# Fitting a nanobody to a Mucilaginibacter lipocalin

This site on a lipocalin family protein from Mucilaginibacter poses a mixed chemical problem. Its strands offer nonpolar side chains to cover, while its loops mingle isoleucines with polar groups that need hydrogen-bond partners once water is displaced.

Target sequence: MKYLIFTLLTAMIIEVSACKKNNHEVIANTTLTGKWKLARNKISSGGPMYWVKAANTTNVLFNNDSTLGGTTFPDFKQYTIKDSVTLTLTDDDKTQYQNYRYEIKGDSLNMSLSGPIICIEGCIMQFIKD

Starting nanobody: QVQLQESGGGLVQPGGSLRLSCAASGSGSKILRMGWYRQAPGKQREQVATIYNRDYTAYADSVKGRFTISRDNAKNTVYLQMNSLKPEDTAVYYCNALYLDPDRAFGSSWGQGTQVTVSS

Folding the sequences together gives this model.
Amino acid sequence: MKYLIFTLLTAMIIEVSACKKNNHEVIANTTLTGKWKLARNKISSGGPMYWVKAANTTNVLFNNDSTLGGTTFPDFKQYTIKDSVTLTLTDDDKTQYQNYRYEIKGDSLNMSLSGPIICIEGCIMQFIKD
Amino acid sequence: QVQLQESGGGLVQPGGSLRLSCAASGSGSKILRMGWYRQAPGKQREQVATIYNRDYTAYADSVKGRFTISRDNAKNTVYLQMNSLKPEDTAVYYCNALYLDPDRAFGSSWGQGTQVTVSS
Repeated sequence: MKYLIFTLLTAMIIEVSACKKNNHEVIANTTLTGKWKLARNKISSGGPMYWVKAANTTNVLFNNDSTLGGTTFPDFKQYTIKDSVTLTLTDDDKTQYQNYRYEIKGDSLNMSLSGPIICIEGCIMQFIKD
Repeated sequence: QVQLQESGGGLVQPGGSLRLSCAASGSGSKILRMGWYRQAPGKQREQVATIYNRDYTAYADSVKGRFTISRDNAKNTVYLQMNSLKPEDTAVYYCNALYLDPDRAFGSSWGQGTQVTVSS
């Protein structure tokens, strides 16, 4: 994936420009915004995938101003909705980022790593709307 | 939380070799994969080599055939053997681990970085 970092940089620049140019699209998905409690993680230890319950105290807050709160992602302070299935989390300086594939069904949010850090088997976080 | 400690960086001439080490520690965490990334001045951090469960490995195209990642499971340590080093390999090299914290979600930890400089 030799172009992954370069492509993500270009996409971030385009997304920022698009959001700045069209203020109506900068507003995050209102279904996503708010506080979510981590319920369980789906993992593999080299065999079939299985669910592991999470501790009660882990959460994430997606603020309307695109800032990120809570305890799940301590290295990231901002998020961008890249498209209907991808979130990009970034640090304050936008020097580190991580994409997550996301899916919302009712009060349930699934997130999984989608680059540059990937997990070949499992690694799905399931959150419930708080 | 997983803590990572890198070592082994330094100054080396083109064509030389270095071996980086990354020791992982952390009570109760299950490490799912470890890897090496690098960041040259003015550039974004890029993947170099990753080792997964069952010793599956992945490498950046620019280092294939020259770099080898390996693991000592007894020491929770990964190594990056870097051979045939070129000036363009000059960067800060970071160890990264993806892990499951028994009390939290998936976590990712970075080491402090170790400088590798390839110059004549």

All structures here are computed, and each outcome reflects how a predicted interface is rated, not a measurement. Numbering runs sequentially along each chain, without an antibody scheme. Every candidate carries substitutions in the binder and is compared with its parent, the best design so far, called the reference.

## CDR2 and the target loops

The first candidate, R54G, removes an arginine that rests against target Gly46 and hydrogen-bonds to its backbone. Predicted affinity rises, making this the reference. Gly54 hardly reaches the target, but the binder shifts: its Leu32 meets target Ile43, and its Tyr52 gains contact with target Cys119 and the Ile120 backbone. Binder Ala105 leaves target Leu38 and Met125. Shedding bulk may permit a better seating.

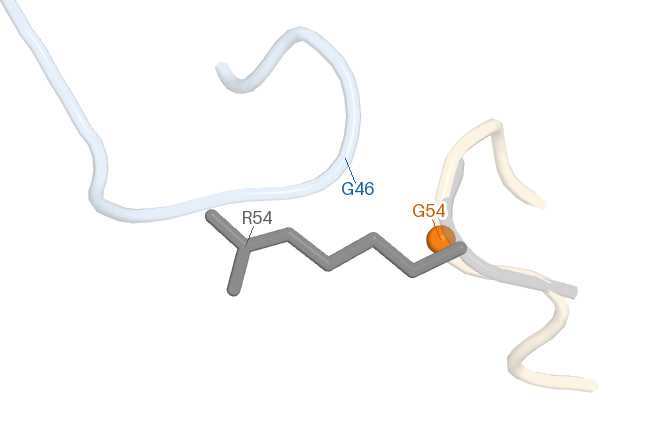
R54G beside target Gly46, with the old binder laid onto the new pose (old side chain gray, new orange, target blue). Throughout, dashed lines are the polar contacts of just the one model drawn; the text goes by what most predictions agree on, which may be fewer bonds.

Next come Y52N, N53S and, in CDR3, R104N. The tyrosine lies along target Cys119 to Glu121, the asparagine against target Ser45, and the arginine along target Val52 to Ala54. The ranking is essentially unchanged, so the reference stays. Binder Asn52 gives up the ring's packing, while Ser53 and Asn104 hydrogen-bond to the target backbone at Ser45 and Lys53, respectively. Gains and losses may cancel.

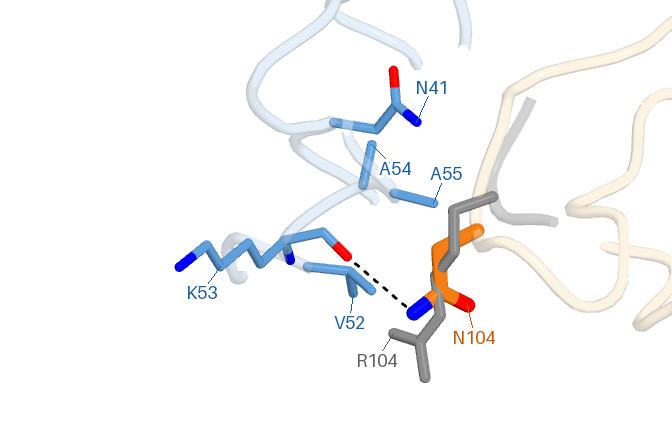
R104N with target Asn41 and Val52 to Ala55.

## CDR3 along the target strands

R104N now appears alone, replacing the same arginine, whose backbone also bonds to target Asn41. The predicted loss is large, and the binder cannot be placed reliably. The accompanying CDR2 substitutions apparently made this change tolerable before.

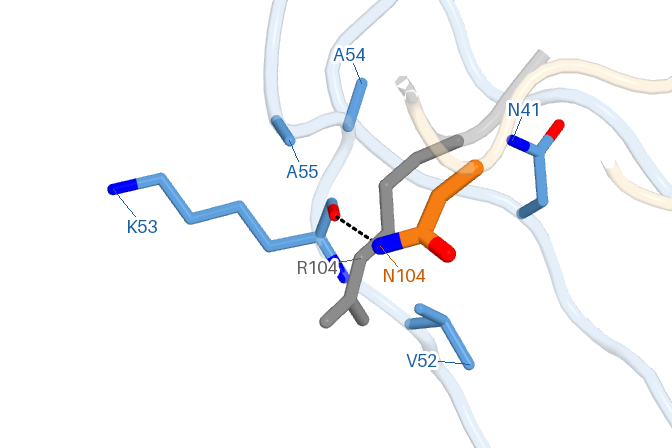
R104N near target Asn41, Val52, Lys53 and Ala54.

Another candidate combines N96I, D103N and F106P. Binder Asn96 grazes target Ile117, Asp103 pairs backbones with target Ala55, and Phe106 covers target Asn41, Ile43, Cys123 and Met125. It ranks far lower, with no dependable pose. Proline could distort CDR3, but its effect is not isolated.

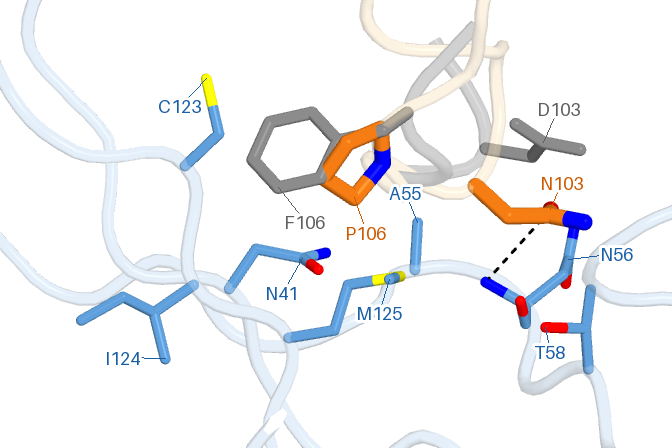
F106P and D103N with target Asn41, Ala55, Cys123 and Met125.

N53S, L98V and F106Y alter the asparagine on target Ser45, the leucine on target Leu113, Cys119 and Cys123, and that same phenylalanine. Predicted affinity falls steeply, leaving the binding geometry uncertain. A shorter side chain or an added hydroxyl might suit this nonpolar patch poorly.

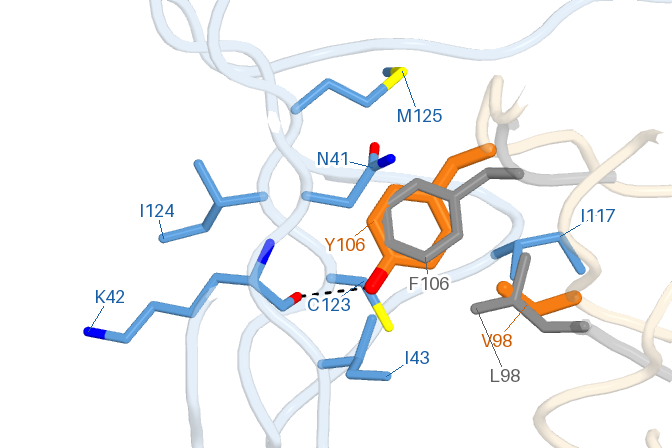
F106Y and L98V among target Asn41, Ile43, Ile117, Cys123 and Met125.

R104D reverses the charge lying along target Val52 to Ala54. The candidate ranks much lower and yields no trustworthy pose. Since neutral asparagine alone also fares badly, losing arginine's reach or positive charge may matter more than adding an acid.

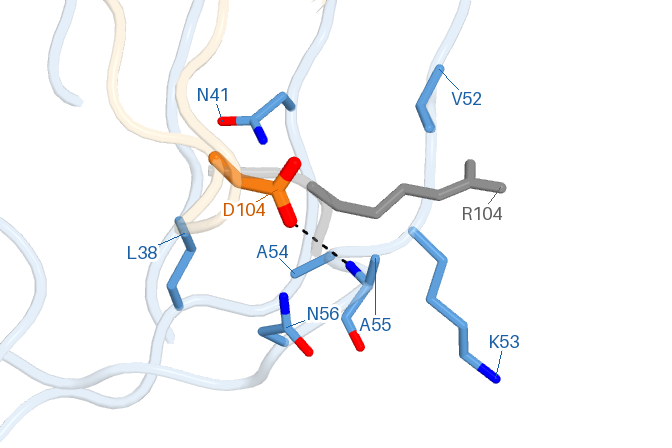
R104D beside target Leu38, Asn41 and Val52 to Asn56.

R104N is then paired with F106L, changing both that arginine and the ring over target Asn41, Ile43, Cys123 and Met125. The pair brings a predicted gain and is carried forward. Binder Asn104 keeps contact with target Asn41 and Val52 and bonds to the Lys53 backbone, while Leu106 retains only target Cys123 and Met125. Binder Asp103 and Ala105 settle against target Ala55 and Thr58, although Tyr52 loses its bond to target Ile120. The smaller leucine may let CDR3 sit where asparagine becomes useful.

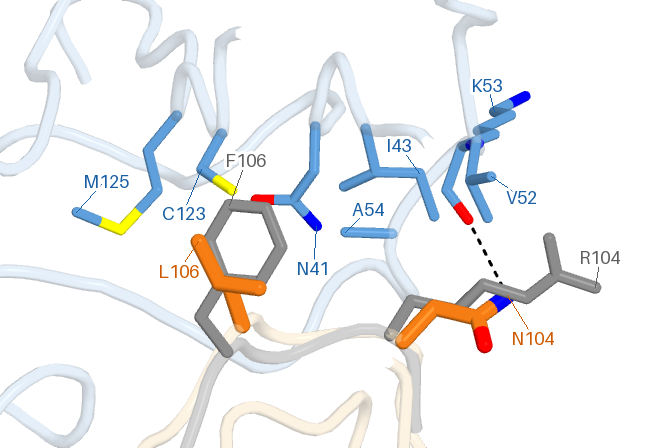
R104N and F106L with target Asn41, Val52, Lys53, Cys123 and Met125.

D103E lengthens a residue that lies on target Ala55, pairs with its backbone and bonds to target Thr57. Predicted affinity falls. Glutamate makes the same contacts, so they do not explain the loss.

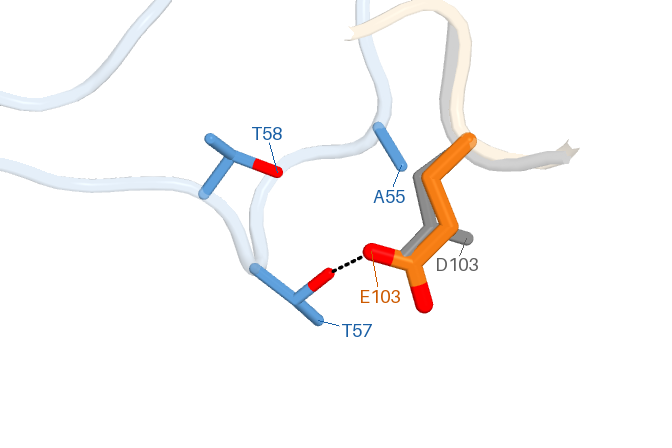
D103E beside target Ala55, Thr57 and Thr58.

## CDR1 and CDR3 across the site

R33L and A105Y come together. In CDR1, Arg33 bonds to the backbone of target Ile118 and forms a salt bridge with target Glu121; binder Ala105 touches target Thr58. This candidate ranks lower. Leu33 rests on target Cys119, and Tyr105 reaches target Thr72 and bonds to its backbone. These contacts may not repay the lost polar ones, though either substitution could be responsible.

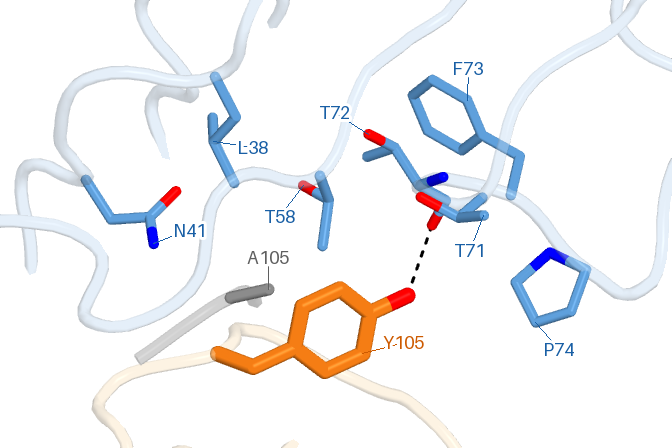
A105Y near target Leu38, Thr58 and Thr72.

N104R restores arginine in place of the asparagine that touches target Val52 and bonds to Asn41 and Lys53. The result is a predicted loss. Arginine only brushes target Leu38 and Asn41, and its neighbours lose their packing on target Ala55 and Thr58. The preference at binder position 104 thus appears to depend on position 106.

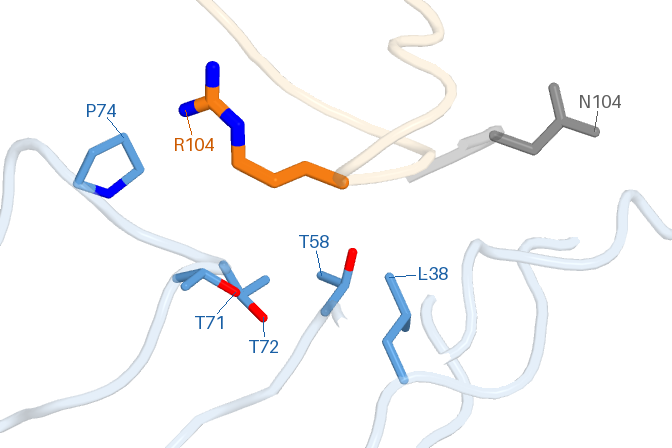
N104R with target Leu38, Thr58 and Thr72, the old binder laid onto the new pose.

N96I puts a nonpolar residue where asparagine now leans on target Ile117. Predicted affinity holds about level, and the reference is retained. Isoleucine touches the same partner. Binder Tyr37 takes over the bond to the target Ile118 backbone as Arg33 turns to target Ser44, suggesting an even exchange.

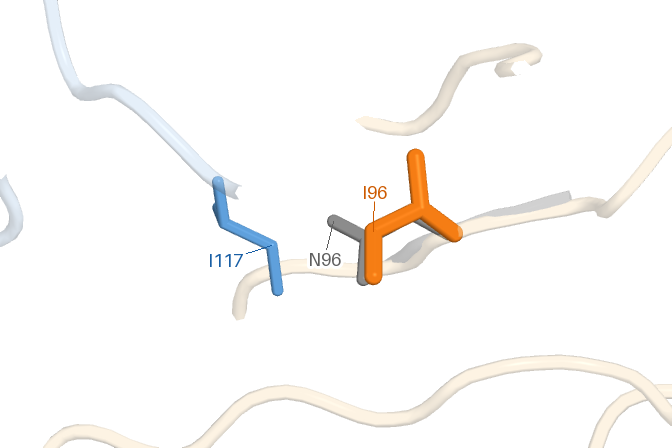
N96I against target Ile117.

L98Y enlarges the side chain resting on target Leu113. A large predicted loss follows. Tyrosine meets target Cys123 instead, and the pose moves, separating binder Arg33, Asn96 and Leu100 from target Ile118, Ile117 and Ile43, respectively. The ring is probably too bulky for the leucine's space.

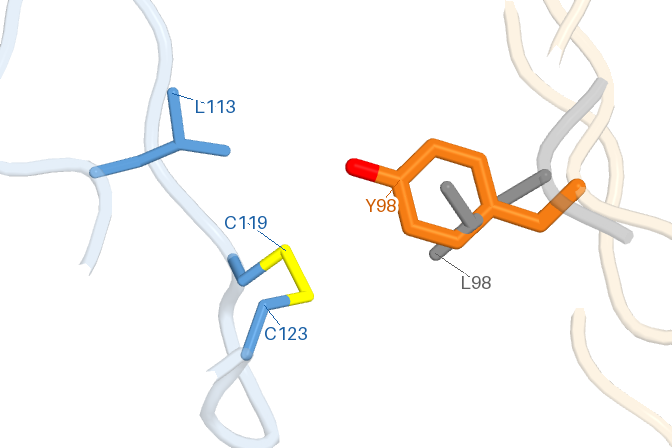
L98Y with target Leu113, Cys119 and Cys123, the old binder overlaid on the new pose.

## The polar groups of the target loops

N53S, by itself, shortens a CDR2 residue that only skims target Ser45. The candidate ranks higher and becomes the reference. Serine hydrogen-bonds to that target residue, so a small, well-placed hydroxyl is the likely benefit. Its earlier appearances in groups could not reveal this.

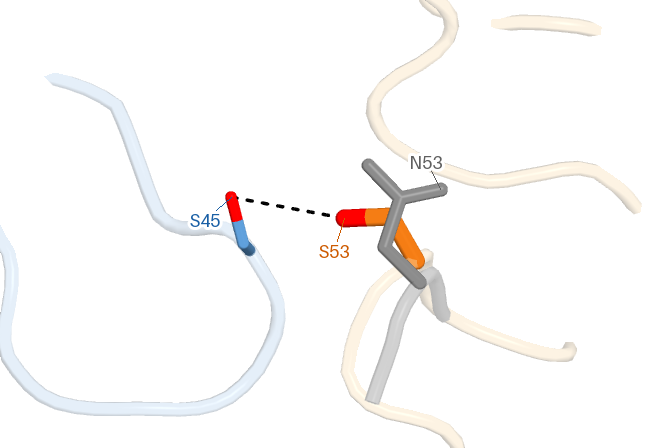
N53S beside target Ser45.

N104L replaces the asparagine contacting target Asn41, Val52 and Lys53 with a nonpolar residue of similar size. Predicted affinity drops sharply. Leucine preserves the Asn41 and Val52 contacts but cannot bond to the Lys53 backbone, which points to that bond as important in this setting.

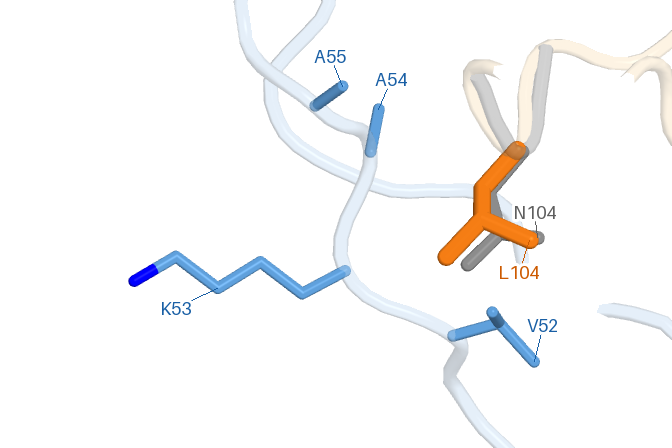
N104L along target Val52 to Ala55.

G54Q and L106I change a glycine that pairs backbones with target Ser45 and a leucine on target Cys123 and Met125. Together they rank far lower. Those contacts survive, with Gln54 adding packing on target Ser45 and Ile106 on target Asn41. However, binder Arg33 and Tyr52 lose their hold on target Glu121. That indirect cost may explain the loss, but it cannot be assigned to either substitution.

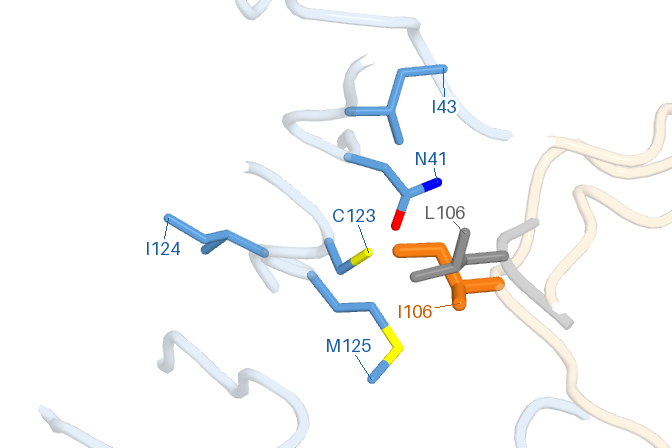
L106I among target Asn41, Ile43, Cys123 and Met125.

K30T, R33E and D103E arrive as a group. Binder Lys30 scarcely meets target Tyr50, Arg33 engages target Ile118 and Glu121, and Asp103 contacts target Ala55 and Thr57. Predicted affinity rises, and all three are kept. Thr30 has no stable partner, and Glu103 repeats the aspartate's contacts. Glu33 lies against target Cys119 and Ile120 and bonds to the backbone of Ile120 and Glu121. Binder Tyr37 bonds to the target Ile118 backbone, while Thr50 and Tyr52 close around target Ile120. Some contacts with target Ile43, Ser45 and Glu121 are lost.

A carboxylate can accept hydrogen bonds from backbone NH groups, which may explain why an acid fits beside an acidic target residue. R33E is a plausible contributor, especially as D103E alone ranked lower earlier, but no candidate isolates it.

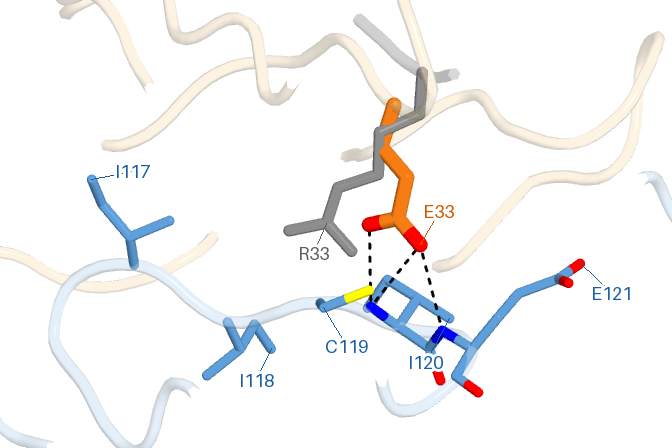
R33E beside the target loop from Ile117 to Glu121.

## The whole interface

This last candidate is the best overall, carrying K30T, R33E, N53S, R54G, D103E, R104N and F106L. It ranks far above the start, and its interface is confidently predicted.

Final sequence: QVQLQESGGGLVQPGGSLRLSCAASGSGSTILEMGWYRQAPGKQREQVATIYSGDYTAYADSVKGRFTISRDNAKNTVYLQMNSLKPEDTAVYYCNALYLDPENALGSSWGQGTQVTVSS

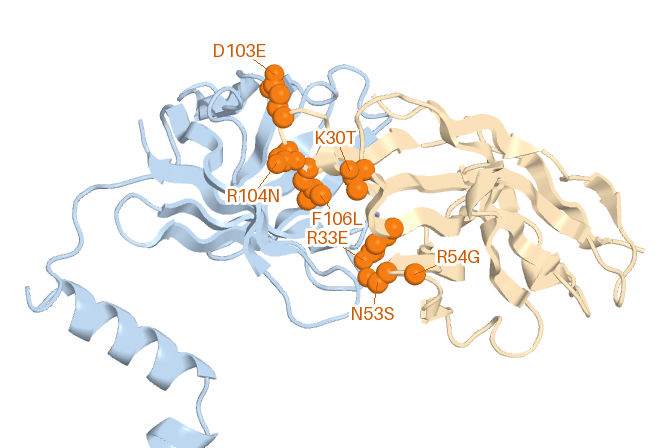
The final complex, with the target pale blue, the binder pale orange and side chains that differ from the start as orange spheres.

The predictions favor a binder that covers the target's Ile117 to Glu121 loop while satisfying its backbone. Binder Tyr37, Asn96 and Trp110 surround target Ile117, and binder Thr50, Tyr52 and Ala58 cover target Ile120. Glu33 and Tyr37 supply the binder's bonds to that backbone. In CDR2, small residues are preferred at 53 and 54, with Ser53 ultimately bonding to target Gly46 and Glu121.

In CDR3, they favor leucines at 98 and 106, against target Leu113 and Met125, and an asparagine at 104 that bonds to the target Lys53 backbone. Binder positions 104 and 106 are best chosen together. The predictions argue against tyrosine at 98, leucine or aspartate at 104, and substitutions that add local packing at the expense of polar contacts elsewhere.